# Reading an FKBP interface through nanobody mutations

The surface our nanobody covers is a pocket lined with aromatic and aliphatic side chains, with an aspartate at its edge and polar loops around its rim. It belongs to the FKBP-type PPIase domain of FK506-binding protein 5 from Dictyostelium discoideum. Every structure and outcome here comes from computation, with no affinity ever measured.

Target sequence: GDRVSIKYAGWLENNQRVGSLFDSNLQSETPFRFVVGEGKVIKGWDLGVIGMRKSAKRILVIPSELAYGKKGHSTIPPNTNLIFDLEVTGSK

Starting nanobody: QVQLQESGGGLVQAGGSLRLSCTTSGFTDSIGIMSWFRQAPGEEREFVGEIAGFGGYPRYADSVKGRFTISRDNAKNTFYLQMNSLKTEDTAVYYCARLPSPAVLPVLENYDPWGQGTQVTVSS

Here is the predicted structure of the unmutated complex.
């Protein structure tokens, strides 16, 4: 239920290796904010940030079932796992 | 922060073409996904197509594939919807909208901001 602010970069996983970068806000002055557990983001983010405190960093390897699964979305192909480097910059 | 303004709507005969513009202001370095929606009277907003900020290809609703093209002009902070072979069924208010990240689920309530819309009317 907490609102978190994050800086992140995300890559497609390709054959268990880091593939193409598909999203990043590292160059932005404004962090991305969301309320954990509200289902506004992929499930891998909702689950992956649980227990992270301000300044915490995690590498999340998110299976496709916790992202966009068989359908994919935009630049994310079907059945594709994602890798995120995530830093929590604020938590309420 | 980001503001969106559509333009280019109007009256056009069936079979004709029209190009809509969506100009962004206030912020440009993390655009996310830019989408076009449309809404006919008495109906809900309908996805038309989208383009991501990173190297992705545009995606389109089945109803417009082959007729509509989305493109981007970074120098002008503008996204375009080129509409060809227009049909009377394409009559609607067209909106551009932003989804902040591919990690945000693409449901209507998660788009922010929305433009104010531009009317497209296709006459027979």
């Amino acid at each position: 239920g907490d609102r978190v602010s994050i800086k992140y970069a995300g890559w497609l996983e390709n054959n268990q290796r880091v593939g193409s970068l598909f999203d990043s806000n590292l160059q932005s002055e404004t962090p991305f904010r969301f309320v954990v557990g509200e289902g506004k983001v992929i499930k891998g983010w909702d689950l992956g940030v649980i227990g992270m405190r301000k300044s915490a960093k995690r590498i999340l390897v998110i299976p496709s079932e916790l992202a966009y699964g068989k359908k994919g979305h935009s630049t994310i192909p079907p059945n594709t796992n994602l890798i995120f480097d995530l830093e929590v910059t604020g938590s309420k | 922060q980001v503001q969106l303004q559509e333009s280019g709507g109007g009256l056009v005969q069936a079979g004709g073409s029209l190009r809509l513009s969506c100009t962004t202001s206030g912020f440009t370095d993390s655009i996310g996904i830019m989408s076009w929606f449309r809404q006919a009277p008495g109906e809900e907003r309908e996805f038309v197509g989208e383009i991501a900020g990173f190297g992705g290809y545009p995606r389109y609703a089945d109803s417009v594939k082959g007729r509509f093209t989305i493109s981007r002009d970074n120098a002008k902070n503008t996204f375009y919807l080129q509409m060809n072979s227009l049909k009377t069924e394409d009559t609607a208010v067209y909106y551009c909208a932003r989804l902040p990240s591919p990690a945000v689920l693409p449901v209507l309530e998660n788009y922010d901001p929305w433009g104010q819309g531009t009317q497209v009317t296709v006459s027979s």

Numbering runs sequentially along each chain, without an antibody scheme, and mutated residues always belong to the binder. At the start, the binder's CDR3 loop makes most of the contacts, with A103 against target I42 and W45.

## Round 1: P102→V

Q: In CDR3, P102 rests on target F22 and D23, and its backbone hydrogen-bonds to target Y68. What's the predicted binding outcome of P102→V?

A: An improvement, and it carries forward. Valine keeps those contacts, reaches target I76 and adds a backbone hydrogen bond to D23. Proline lacks a backbone NH, so supplying one probably helps.

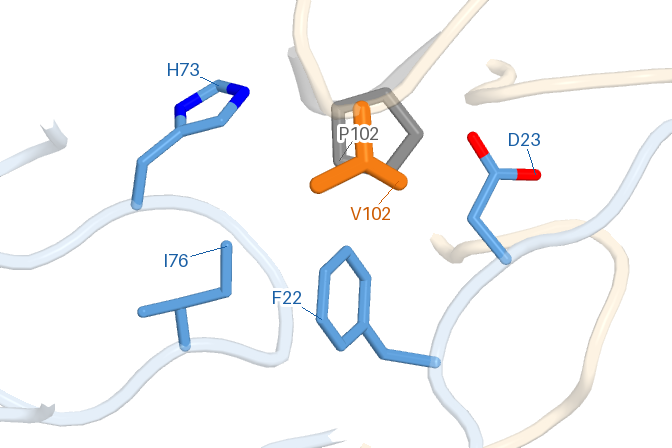
P102→V, with the old side chain gray, the new one orange, and target F22, D23, H73 and I76 blue. Only one of the repeated predictions is pictured each time, with dashes for its possible hydrogen bonds; some don't hold up in repeat predictions, and the text doesn't count them.

## Round 2: V102→L

Q: V102 now touches target F22, D23 and I76. Does V102→L do anything to predicted binding at all?

A: Yes, it strengthens it, and leucine stays. The partners and backbone bonds are unchanged, so the contacts don't explain the gain, though a longer hydrophobic side chain may fill the space better.

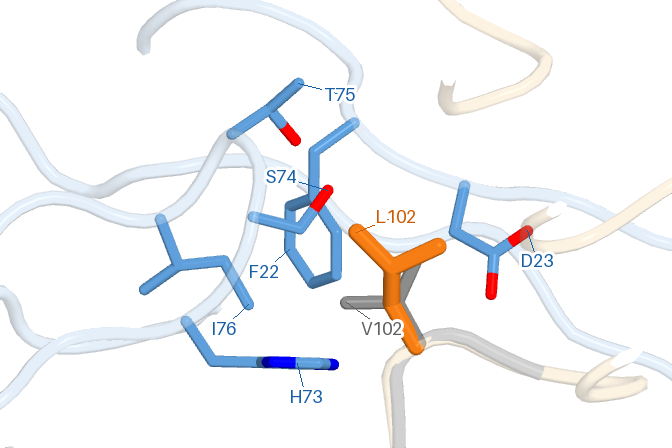
V102→L beside target F22, D23 and the H73 to I76 loop.

## Round 3: G32→R, F54→L, Y57→S and V107→R

Q: F54 in CDR2 lies along target L21 to S24, while binder G32 (CDR1), Y57 (CDR2) and V107 (CDR3) have no lasting contacts. Assume G32→R, F54→L, Y57→S and V107→R are introduced. Is binding predicted to drop?

A: No, it's predicted to rise, and all four are kept. Binder R32 forms a salt bridge with target D23 and hydrogen-bonds to the S24 backbone, while R107 bonds to the backbone of target G39. L54 covers target L21 to D23, and S57 stays clear. The new polar contacts plausibly help, but no single mutation can take the credit.

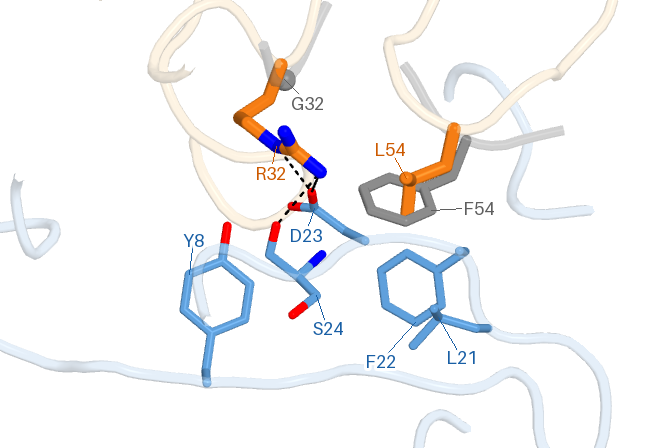
F54→L and G32→R near target Y8 and L21 to S24.

## Round 4: V104→I

Q: V104 in CDR3 sits against target F32 and K40, with a backbone bond to target Y68. Does V104→I strengthen predicted binding?

A: No, it gets much weaker, so valine stays. Isoleucine keeps F32 and Y68 but loses K40, and binder A103 stops packing against target I42. The extra carbon may nudge the loop out of place.

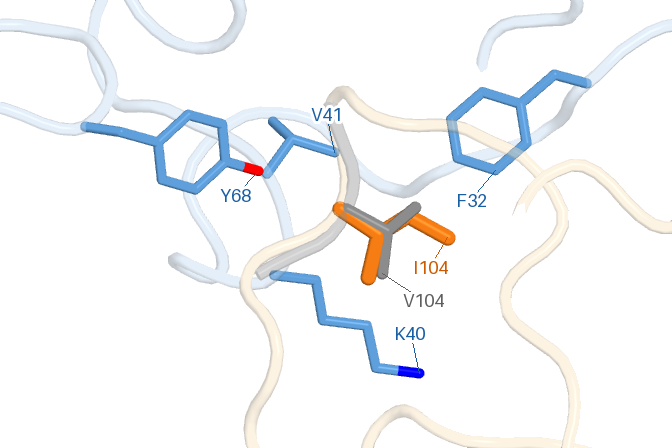
V104→I among target F32, K40, V41 and Y68.

## Round 5: R32→K and L102→D

Q: Binder R32 pairs with target D23, and L102 touches target F22 and D23. Judge the variant with R32→K and L102→D: does predicted binding drop?

A: Yes, sharply, and both are discarded. The variant cannot be placed reliably on the target. Aspartate would bring negative charge close to D23, a likely penalty, though the lysine may contribute too.

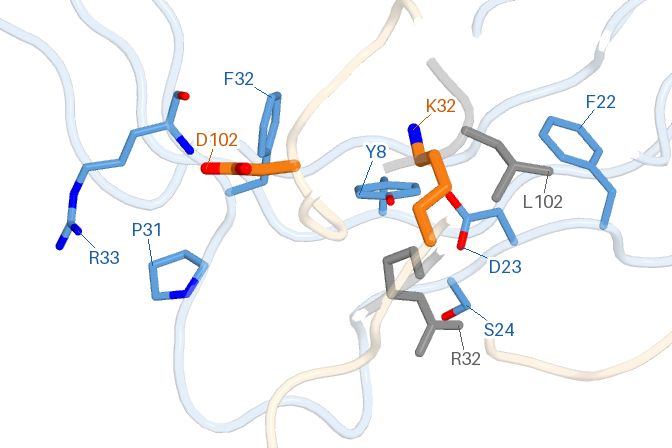
L102→D and R32→K laid onto the earlier design's pose, near target F22, D23 and S24.

## Round 6: G55→N and V104→A

Q: G55 in CDR2 has no regular partner, while V104 meets target F32 and K40. What's the predicted outcome of G55→N with V104→A?

A: A large reduction in binding, so neither is kept. N55 only grazes target T75, A104 loses K40, and binder L54 loses target F22. Alanine may be too small, but its effect can't be separated from that of replacing the glycine.

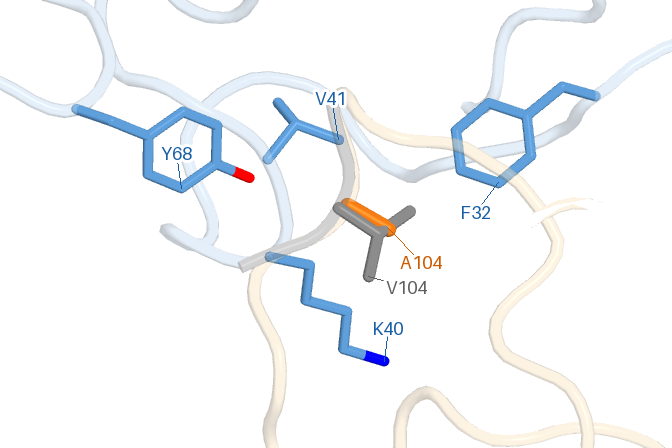
V104→A with target F32, K40, V41 and Y68.

## Round 7: L102→P

Q: L102 leans on target F22 and D23, with backbone bonds to D23 and Y68. Does L102→P change predicted binding at all?

A: Yes, it weakens it greatly, and leucine remains. The backbone bond to D23 disappears, and binder S101 trades its contact with target F32 for a bond to D23. As in round 1, the backbone NH appears to matter.

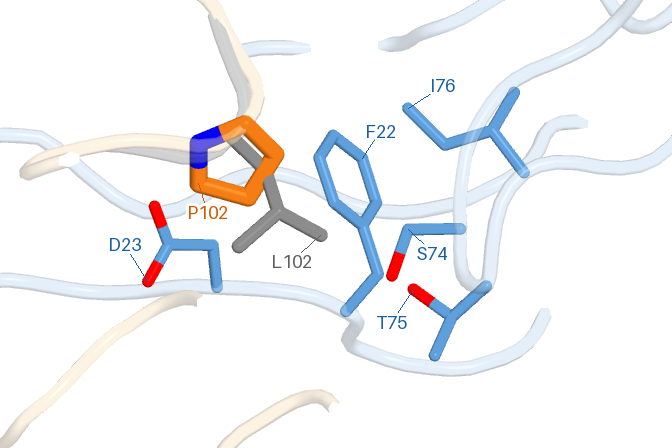
L102→P beside target F22, D23 and S74 to I76.

## Round 8: V104→G

Q: V104 presses against target F32 and K40. Assume V104→G is introduced alone. Is binding predicted to drop?

A: Yes, it's predicted to drop steeply, and glycine is rejected. No trustworthy model of the complex emerges. Removing the side chain probably costs packing and loosens the loop.

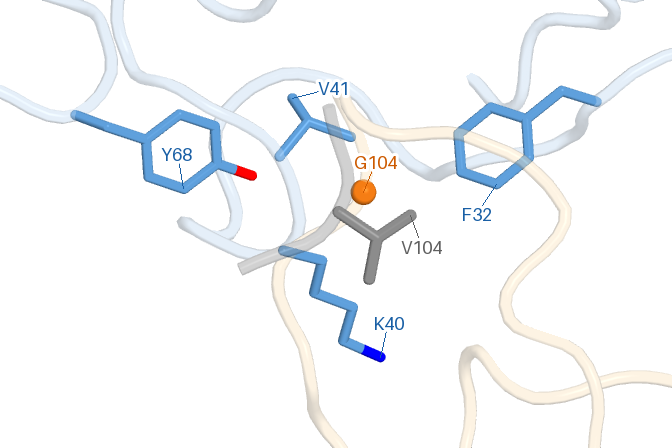
V104→G near target F32, K40, V41 and Y68.

## Round 9: L102→K

Q: L102 lays a nonpolar side chain against target F22 and D23. Does L102→K strengthen predicted binding?

A: No, it gets far weaker, so leucine stays. Lysine retains those contacts and even adds hydrogen bonds to target T75 and the F22 backbone. The contacts alone don't explain the loss; stripping water from a charged group may cost more than the bonds return.

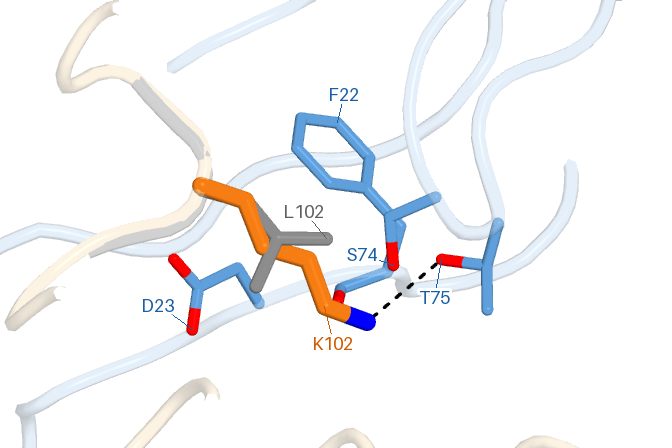
L102→K with target F22, D23, S74 and T75.

## Round 10: D29→S and G53→V

Q: D29 in CDR1 touches target S28 and bonds to the backbone of target E29, while G53 in CDR2 has no consistent contact. Judge D29→S with G53→V: does predicted binding drop?

A: No, it climbs, making this the best design so far. Binder S29 forms hydrogen bonds with both the backbone and side chain of target E29. Binder F27 settles on target E29 and T30, and binder S101 on target Y8. Removing a negative charge beside a glutamate plausibly helps, although V53, still without a steady partner, could act by shaping CDR2.

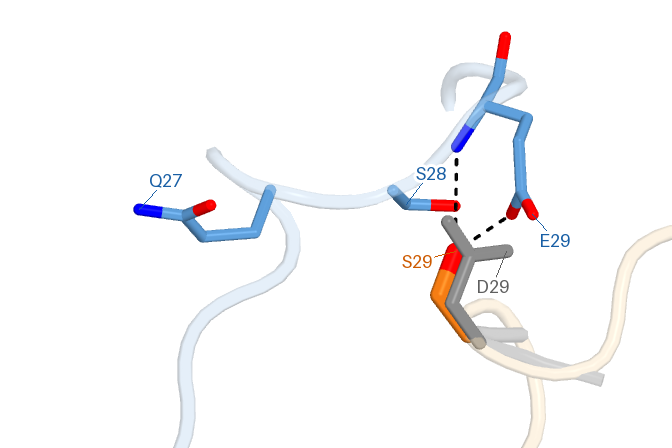
D29→S beside target Q27, S28 and E29.

## Round 11: L102→Y

Q: In this design, L102 contacts target F22, D23 and I76. What's the predicted binding outcome of L102→Y?

A: A large reduction, and tyrosine is set aside. The binder's placement is too uncertain to read contacts from. A rigid aromatic ring is probably too bulky for the space leucine fills.

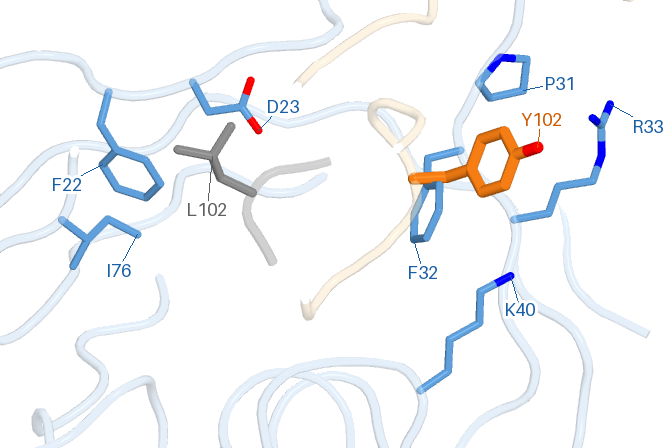
L102→Y laid onto the earlier design's pose, with target F22, D23, F32 and I76.

## Round 12: F27→H and A103→Y

Q: F27 in CDR1 rests on target E29 and T30. A103 nestles against target I42 and W45, bonding backbone to backbone with I42. Do F27→H and A103→Y do anything to predicted binding?

A: Yes, they weaken it severely, and neither carries forward. There is no dependable bound structure. Tyrosine could well overfill the pocket, but the histidine's share is unknown.

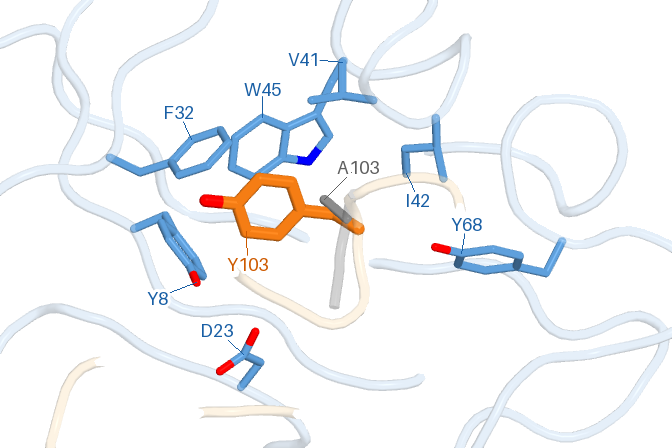
A103→Y among target Y8, I42, W45 and Y68.

## Round 13: L99→F

Q: L99 in CDR3 only brushes target H73. Assume L99→F is introduced. Is binding predicted to drop?

A: Yes, it's predicted to drop a long way, so L99 stays. Phenylalanine also just skims H73, while binder I33 loses that histidine and binder A103 loses its packing with target I42. The ring may disturb how the binder's loops sit together.

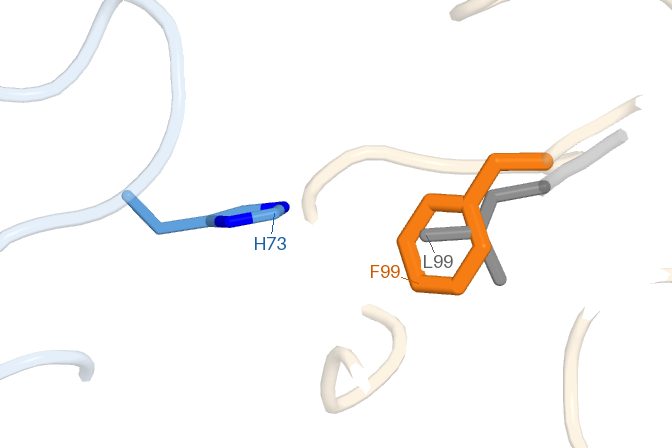
L99→F next to target H73.

## Round 14: A52→Q, S57→K, S101→A and V104→I

Q: In CDR2, A52 grazes target S74 and T75, and S57 has no stable contact. In CDR3, S101 touches and hydrogen-bonds to target Y8, and V104 meets target F32 and K40. Do A52→Q, S57→K, S101→A and V104→I strengthen predicted binding?

A: No, it gets much weaker, and the set is dropped. The complex can't be modelled with confidence. V104→I hurts alone in round 4, and alanine lacks serine's hydroxyl for bonding to Y8, so several causes are plausible.

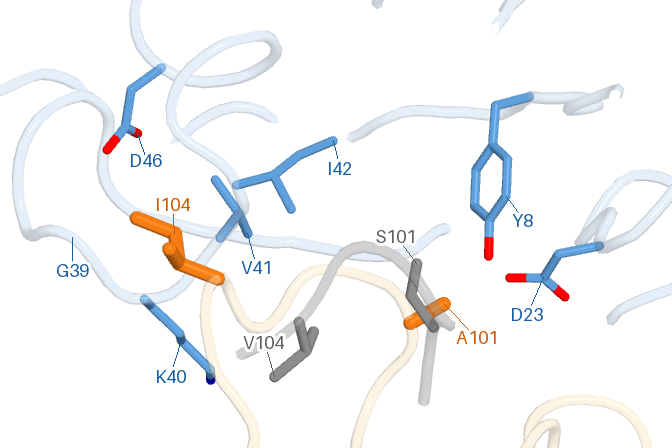
V104→I and S101→A laid onto the earlier design's pose, near target Y8, D23, K40 and I42.

## Round 15: R32→K, A52→F, S101→R and L102→W

Q: Binder R32 pairs with target D23, A52 skims target S74 and T75, S101 bonds to target Y8, and L102 touches target F22, D23 and I76. Judge R32→K, A52→F, S101→R and L102→W together: does predicted binding drop?

A: Yes, heavily, and none is kept. No reliable binding arrangement appears. With three much larger side chains, crowding is a reasonable guess, though the blame can't be assigned to one.

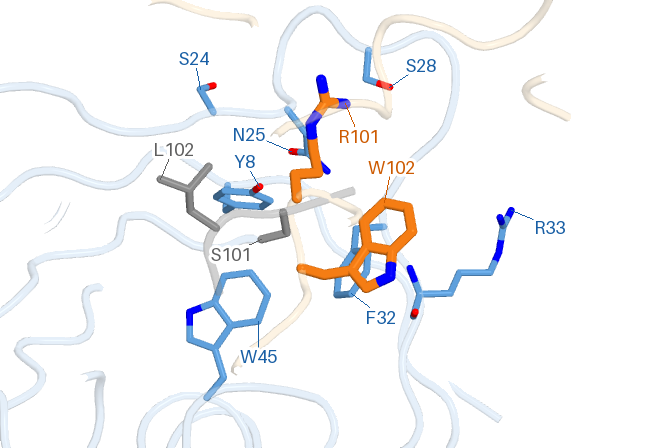
L102→W and S101→R laid onto the earlier design's pose, near target Y8, S24, F32 and W45.

## Round 16: S29→V

Q: Binder S29 hydrogen-bonds with the backbone and side chain of target E29. What's the predicted binding outcome of S29→V?

A: A large reduction, so serine remains. Valine loses those bonds and scarcely reaches target S28. Binder F27, R32 and S101 also lose packing against target E29, D23 and Y8, respectively. The small hydroxyl side chain seems to help seat CDR1.

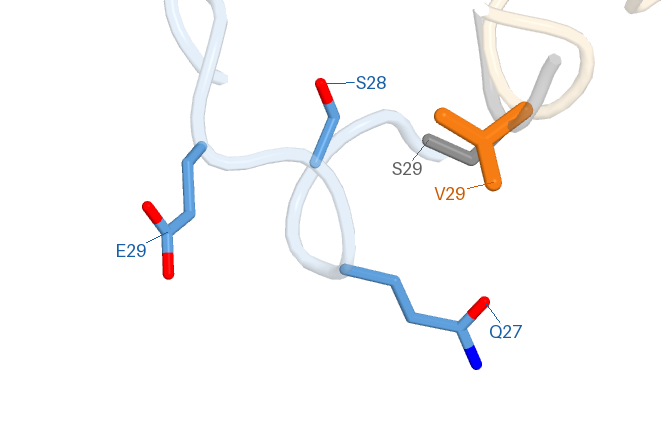
S29→V beside target Q27, S28 and E29.

## Round 17: L105→V

Q: L105 in CDR3 lies across target K40, V41, I42 and Y68, bonding backbone to backbone with K40. Does L105→V do anything to predicted binding at all?

A: Not really, it's about neutral, and leucine is retained. Valine loses I42 and Y68 but keeps the rest, while binder P106 picks up target Y68. That contact and the preserved backbone bond may cushion the change.

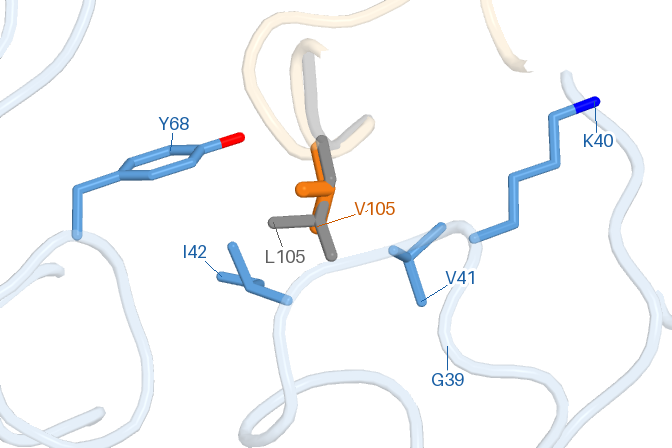
L105→V against target G39 to I42 and Y68.

## Round 18: R59→K and L105→M

Q: R59 in CDR2 lightly touches target H73 and S74, while L105 covers target K40 to I42 and Y68. Assume R59→K and L105→M are introduced. Is binding predicted to drop?

A: No, it's predicted to stay roughly level, leaving the best design so far unchanged. Methionine, similarly hydrophobic, reproduces leucine's contacts. K59 rests on target S74 and bonds to its backbone, with no evident net benefit for the pair.

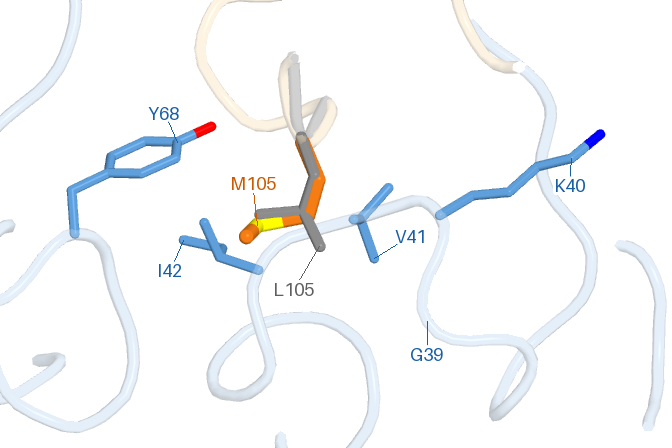
L105→M alongside target G39 to I42 and Y68.

## Round 19: L102→K and P106→N

Q: L102 touches target F22, D23 and I76, and P106 in CDR3 sits on target H73. Do L102→K and P106→N strengthen predicted binding?

A: No, it gets far weaker, and both are rejected. N106 still meets H73. K102 again bonds to target T75 and the F22 backbone, but loses I76. Round 9 makes lysine the likely culprit, without clearing the asparagine.

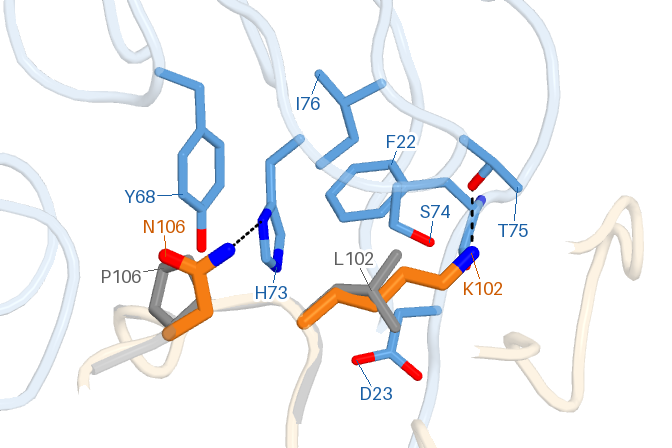
L102→K and P106→N among target F22, D23, Y68 and H73 to I76.

## The best design overall

The round 10 design ranks highest, with predicted binding far better than the start. It carries D29→S, G32→R, G53→V, F54→L, Y57→S, P102→L and V107→R, and its interface is modelled with confidence.

Final sequence: QVQLQESGGGLVQAGGSLRLSCTTSGFTSSIRIMSWFRQAPGEEREFVGEIAVLGGSPRYADSVKGRFTISRDNAKNTFYLQMNSLKTEDTAVYYCARLPSLAVLPRLENYDPWGQGTQVTVSS

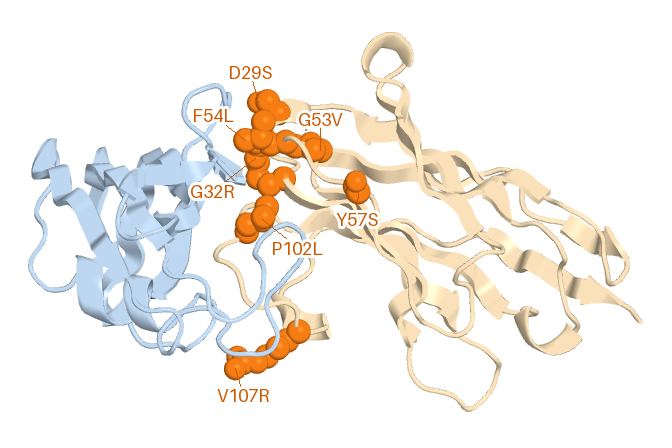
The whole final complex, with the target pale blue, the binder pale orange and side chains that differ from the start as orange spheres.

## What this target wants from a binder

The predictions favor a closely fitted CDR3 whose positions 102 to 105 offer backbone hydrogen bonds to target D23, K40, I42 and Y68. Binder position 102 does best with an aliphatic side chain and a free backbone NH, leucine ahead of valine. Position 104 favors valine over both isoleucine and glycine, while 105 accepts leucine, valine or methionine. Small residues at 101 and 103 appear to suit target Y8 and W45, though their replacements come only in combinations.

Around the rim, the models favor serine at binder position 29, facing target E29. The best design also sets binder R32 against target D23 and R107 against the backbone of target G39, but their individual worth is untested.

The predictions argue against proline, charge or an aromatic ring at binder position 102, phenylalanine at 99 and valine at 29. In this pocket, extra hydrogen bonds do not appear to make up for a poorly suited side chain.